# Fitting a minibinder to a DUF2283 protein

Start with a methionine, a flexible, oily side chain on a surface rich in glutamate and aspartate. It belongs to our target, a DUF2283 domain-containing protein from Priestia.

Here is the target: MISSFKHITYDTESKMAYIYLVDPLQHRVASTEELEQNEDIVLDLGENSPIVGIELEGKAAAKIADLPTYPKYKKVTSKDGSVNFLLQLSNQEIKREVQYPGIDAVTFLFADQECEEFVGISILESTWYCETHFLGGNS

And here is our starting minibinder, 67 residues long: NLEKKFLREVRAQVRQLAAEGMTEEDVYDFYKRDESGRVLFIFRAVVENGYAVVYDENGEAVFYLHL

Modelled complex:
């Protein structure tokens, strides 16, 4: 298994960003869906797994492209002991959180009620979304 | 639009192929067909200059993925 790839990428030719939530060699994309609230955010869905990757374009991709340094996840532990991995792409206040229907492990964060200003994601730790991927090495 | 959705699926497959190891020897053709089997859209993925590049049927590059 080659695991040295960057988990968050931006391609200047295509002006698209991609966020790998799992190892692509272990999880295949079965379908793609736009996030209802923002068409610049596309979810790559696994057949028997949750969201395996997130493709960004437009203003959402620009949030990755415009960062001065490679973005890193923060580990957030709630009072009930649950753990989230937070990718914060802006210092703007989060005003709306949305999830793809039926998948509550991944939350998309917006600085506005209309979901036009993408500012990050929060990923609930689980058997699919593990600390090693988000906090290990090169994320 | 049906072409846009198909291209998204092509991009997802190309990302997986790149992770598995695409080389300059590889050519992948992607066809979308209607219910009668008629080809609606064609995309071709190849490796050029360190990128996986997707071309539409007119030969225009519509996606680049840095390898």

Every structure and binding effect here is computed, not measured in an experiment.

That methionine is target M16. From the binder's first helix, R11 lies against it and, like R15, forms a salt bridge with target E55. Binder K4 and R8 pair with target E34, and binder E20 with target R28. The binder's fourth strand meets the target from D11 to M16.

Each mutant is made from the best design so far, the parent, and compared with it. Changes carry forward only when the mutant comes out ahead.

## K5L/E9Y/L65F

K5L/E9Y/L65F is predicted to impair binding severely. In the parent, binder K5 hydrogen-bonds to the backbone of target T32, which a leucine side chain cannot do, while binder E9 and L65 only graze the target. The mutant cannot be placed reliably, so blaming that bond is a guess.

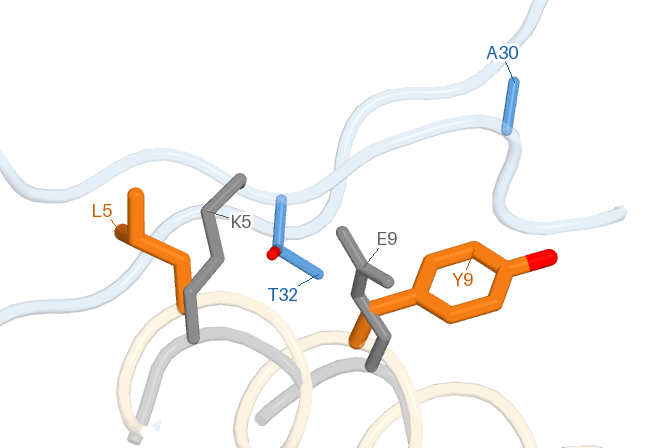
E9Y and K5L near target A30 and T32, with old side chains gray, new ones orange and target residues blue. Dashes in these pictures mark polar contacts in a single prediction; the discussion ignores those that don't recur across predictions.

## E9N/R11M/Y64Q

With E9N/R11M/Y64Q, the mutant comes out far behind in the prediction. Binder M11 still touches target M16 but has no charge to offer target E55. The binder shifts, and its R15 loses that salt bridge too. Binder Q64 makes its backbone hydrogen bond to target D11 instead of S14, and binder N9 finds no lasting partner. New salt bridges to target E57 apparently fail to compensate.

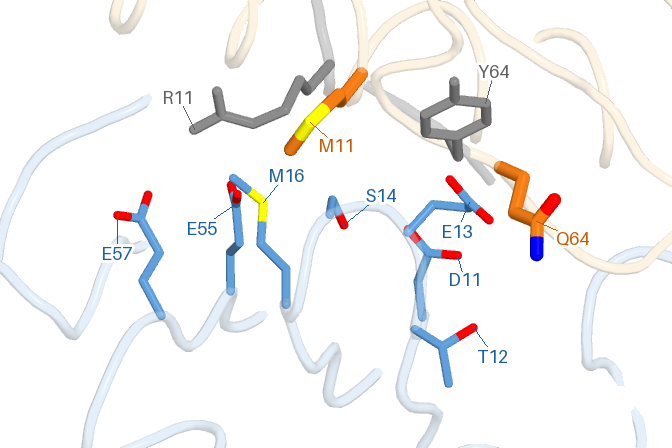
R11M and Y64Q with target D11, E13, S14, M16 and E55.

## R11K/A19Q/Y64H

R11K/A19Q/Y64H is predicted to bind much more weakly, and its position on the target is uncertain. Lysine keeps the charge facing target E55 but lacks arginine's broad hydrogen-bonding tip. That may matter, though the binder residues touching target P24 and E13 change as well.

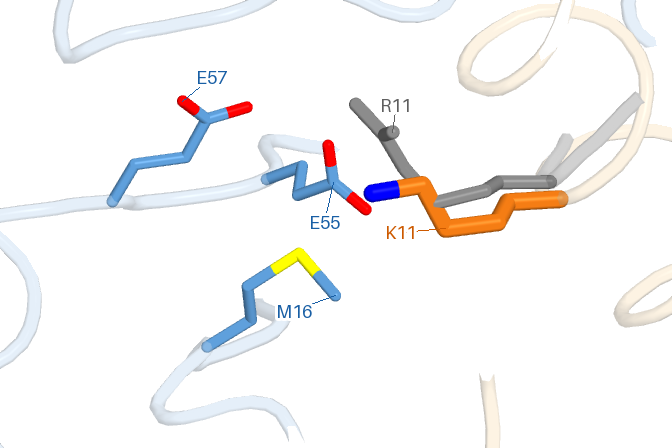
R11K beside target M16, E55 and E57.

## R8F/A12K/L65R

The prediction puts R8F/A12K/L65R far behind. Phenylalanine cannot reproduce binder R8's salt bridge with target E34, and lysine may crowd the spot where the binder's small A12 meets target V29. Without a trustworthy model of this complex, both ideas remain inferences.

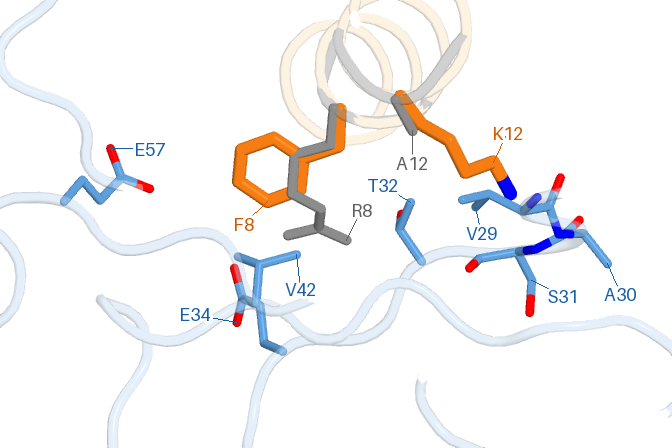
R8F and A12K, laid onto the parent's pose, near target V29, E34 and V42.

## R11I/Y51H/Y64N

Now take R11I/Y51H/Y64N, which is predicted to impair binding greatly. Isoleucine cannot pair with target E55, and both binder tyrosines that rest on target E13 are gone. No convincing arrangement emerges, and we cannot separate these losses.

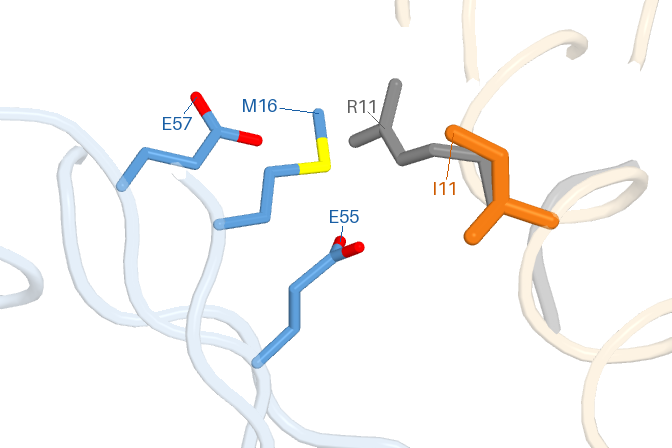
R11I with target M16, E55 and E57.

## R11H/Q16I/L65I

R11H/Q16I/L65I comes out a long way behind in the prediction. Histidine, short and mostly neutral, is probably a poor substitute for arginine at target E55. Isoleucine also replaces the binder's polar Q16 beside target R28. The new contacts are too uncertain to interpret.

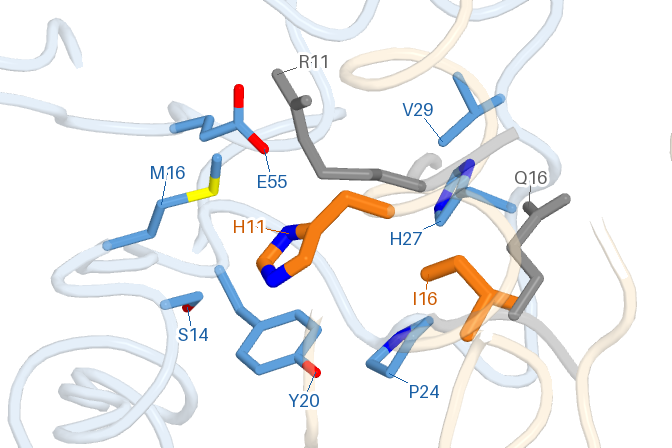
R11H and Q16I among target M16, P24, V29 and E55.

## A12N/F63L

For A12N/F63L, much weaker binding is predicted, with no dependable placement. Asparagine brings a larger, polar group toward target V29, and leucine removes the ring lying on target S14 and M16. Either could spoil a close nonpolar fit.

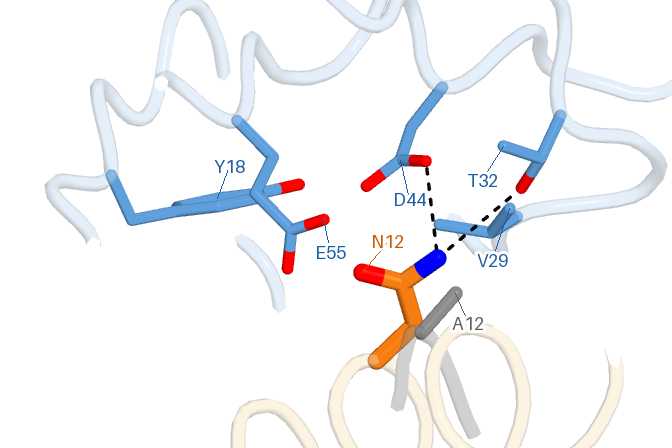
A12N near target Y18, V29 and T32.

## K4R/R11S

K4R/R11S is predicted to impair binding sharply. The charge facing target E34 survives, whereas serine seems too short to reach target M16 and E55. That makes R11S the likelier cause, although the complex is poorly defined and neither change is tested alone.

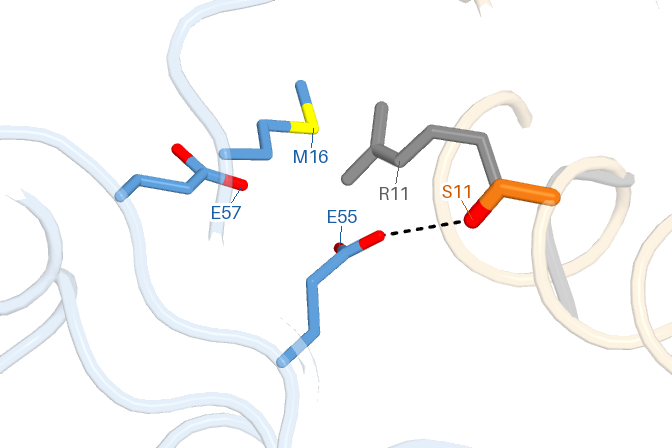
R11S alongside target M16, E55 and E57.

## R8M/L65N

R8M/L65N is predicted to improve binding and becomes the parent. Binder M8 gives up arginine's salt bridge but still lies against target E34 and V42, and adds T32 and E33. Binder K5 gains a salt bridge with target E33, while binder N65 loses leucine's faint touch on target D11.

Why might methionine suit an acidic patch? Glutamates have hydrocarbon stems, and together with valine and threonine these can cradle a flexible nonpolar chain. That is plausible here, but the two changes share the credit.

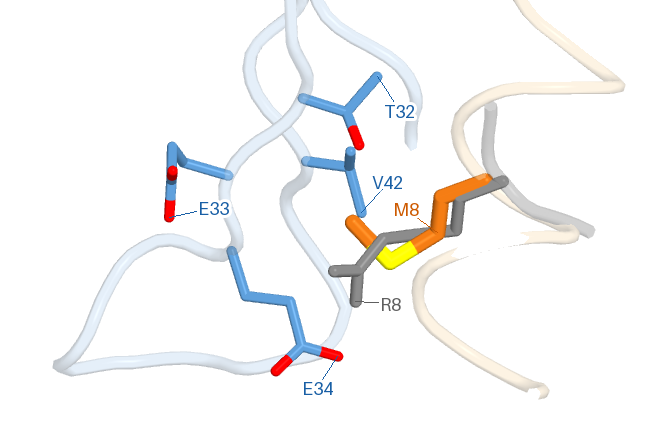
R8M against target T32, E33, E34 and V42.

## R15P/E20Q

Against this parent, R15P/E20Q falls far behind in the prediction. It removes the charges that pair with target E55 and R28, and proline probably distorts the binder's helix beside target Y18. We get no reliable complex to check that against.

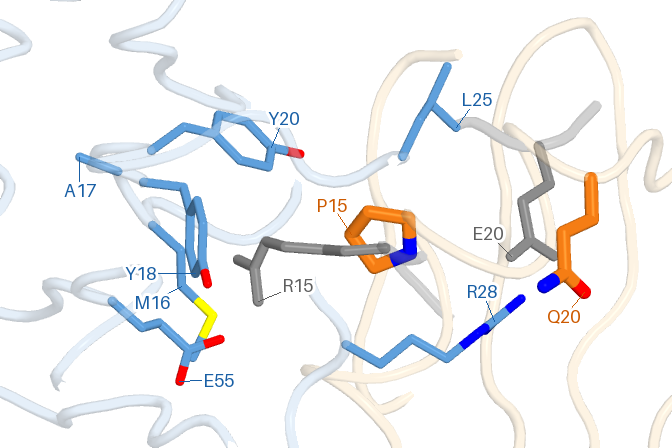
R15P and E20Q, superimposed on the parent's pose, with target Y18, R28 and E55.

## Q16N/Y64R

Q16N/Y64R is predicted to bind more tightly, so both changes stay. The binder's shorter N16 keeps contact with target R28, adds V29, and hydrogen-bonds to the backbone of V29 instead of P24. Binder R64 still rests on target E13 and gains a salt bridge with target D11, though the backbone bond to target S14 goes, as does binder K5's salt bridge. A better-placed amide, a complementary charge or both may explain the gain.

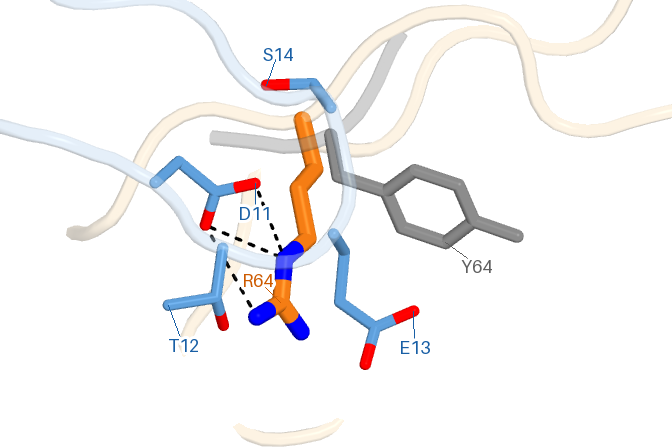
Y64R beside target D11, T12, E13 and S14.

## E9V/N16W

E9V/N16W comes out far behind in the prediction. Binder V9 settles on target T32, and binder W16 spreads across target Y18, Y20, P24, V29 and V52, trading asparagine's hydrogen bond for others. Meanwhile, binder R64 loses target D11. These contacts do not readily explain so large a drop; a fuller-looking interface can still fare worse.

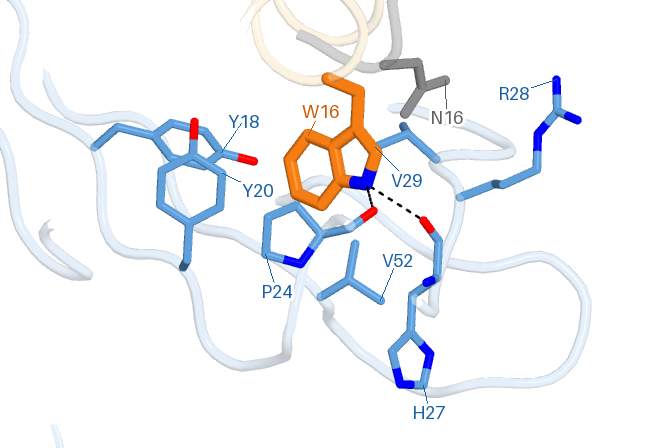
N16W among target Y18, Y20, P24, H27, V29 and V52.

## K5E/A12N/E60D

K5E/A12N/E60D is predicted to bind far more weakly, with no clear docking position. Binder E5 may be repelled by target E33, and asparagine again replaces the alanine against target V29. Binder E60, in a loop, has no regular target contact to lose.

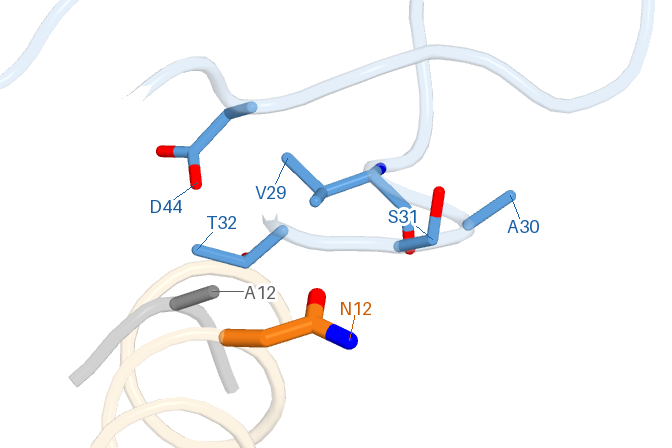
A12N with target V29, A30, S31 and T32.

## E9L/R15H

Together, E9L/R15H are predicted to impair binding heavily. Binder L9 gains packing against target T32. Binder H15 stays on target Y18 and hydrogen-bonds to Y20, but the salt bridge to target E55 is lost. Binder K4 also trades its salt bridge with target E39 for a bond to that residue's backbone. The lost charge pairs may outweigh the additions.

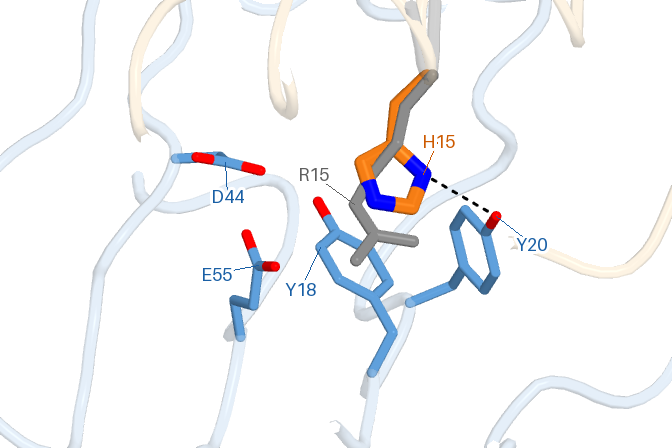
R15H near target Y18, Y20, D44 and E55.

## K4D/F63N

The prediction leaves K4D/F63N far behind. Binder K4 pairs with target E34 and E39, whereas aspartate, sharing their charge, holds neither. Binder N63 only brushes target M16, where phenylalanine sits firmly. Both losses plausibly count, despite a new salt bridge from binder R15 to target D44.

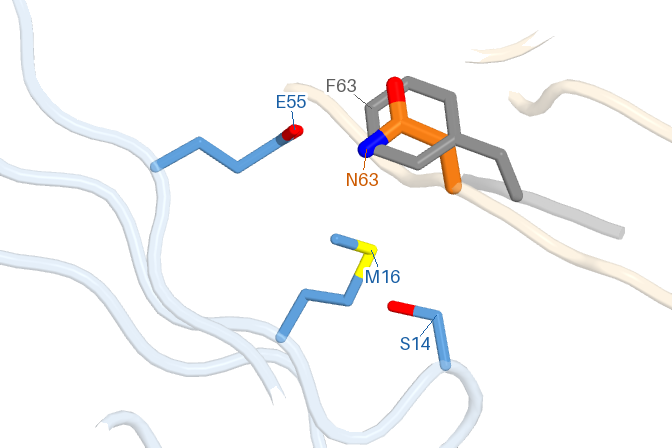
F63N beside target S14, M16 and E55.

## R11D/N16F

R11D/N16F is predicted to bind much more weakly. Aspartate would put a negative charge near target E55, and phenylalanine's ring cannot hydrogen-bond to the backbone of target V29. This reasoning rests on the parent, since the mutant's placement is uncertain.

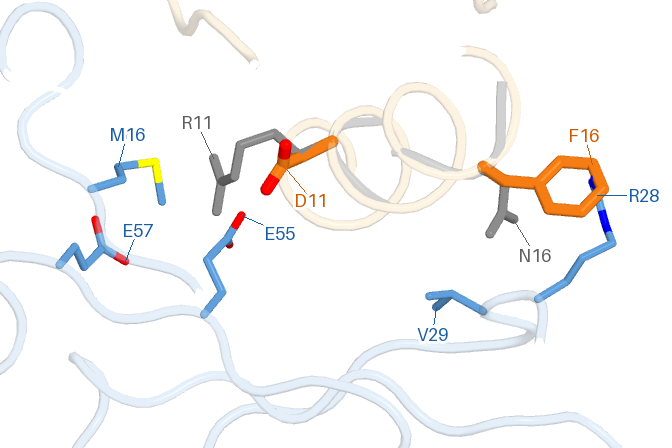
R11D and N16F, laid onto the parent's pose, with target M16, R28, V29 and E55.

## E9Q/Q13E/A19N

E9Q/Q13E/A19N comes out ahead in the prediction and is kept. Binder Q13 has no stable partner, but glutamate there forms a salt bridge with target R28. Binder Q9 still skims target T32, binder N19 keeps alanine's contact with target P24, and binder R64 gains a backbone hydrogen bond to target S14. The new charge pair is an appealing explanation, though no mutant isolates it.

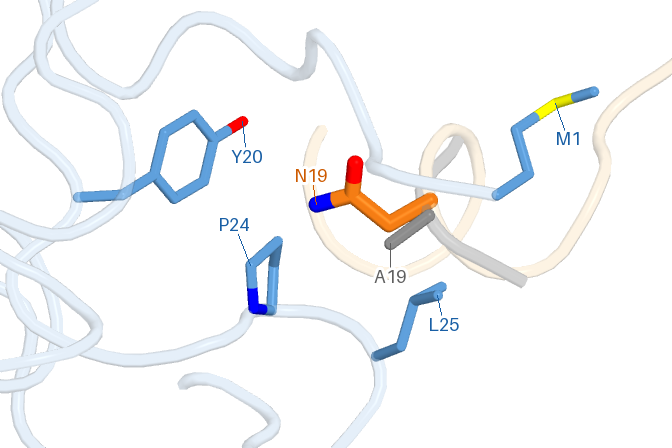
A19N near target Y20, P24 and L25.

## R8M/E9Q/Q13E/Q16N/A19N/Y64R/L65N

That last mutant is the best overall, far ahead of the start in the prediction and with a confidently modelled interface.

Here is its sequence: NLEKKFLMQVRAEVRNLANEGMTEEDVYDFYKRDESGRVLFIFRAVVENGYAVVYDENGEAVFRNHL

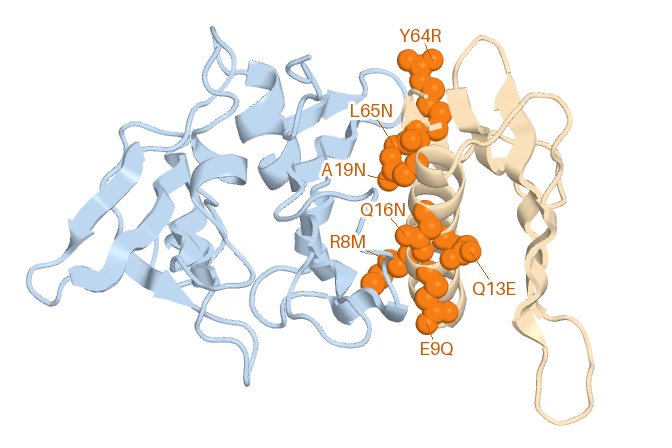
The whole final complex, with the target pale blue, the binder pale orange and side chains that differ from the start as orange spheres.

So what does this target want? The predictions favor positive charges at particular binder positions: arginines at 11 and 15 for target E55, lysine at 4 for target E34 and E39, and arginine at 64 for target D11. Target R28 calls for the opposite charge, supplied by binder glutamates at 13 and 20.

Around those pairs, they favor a close fit: binder M8 against target V42 and its neighbours, binder F63 on target M16, and the binder's small A12 and hydrogen-bonding N16 at target V29.

They discourage replacing either helix arginine, and placing acids at binder positions 4 or 5, larger residues at 12, bulky hydrophobic ones at 16, or proline within the helix. Because every mutant combines changes, each of these preferences remains an inference.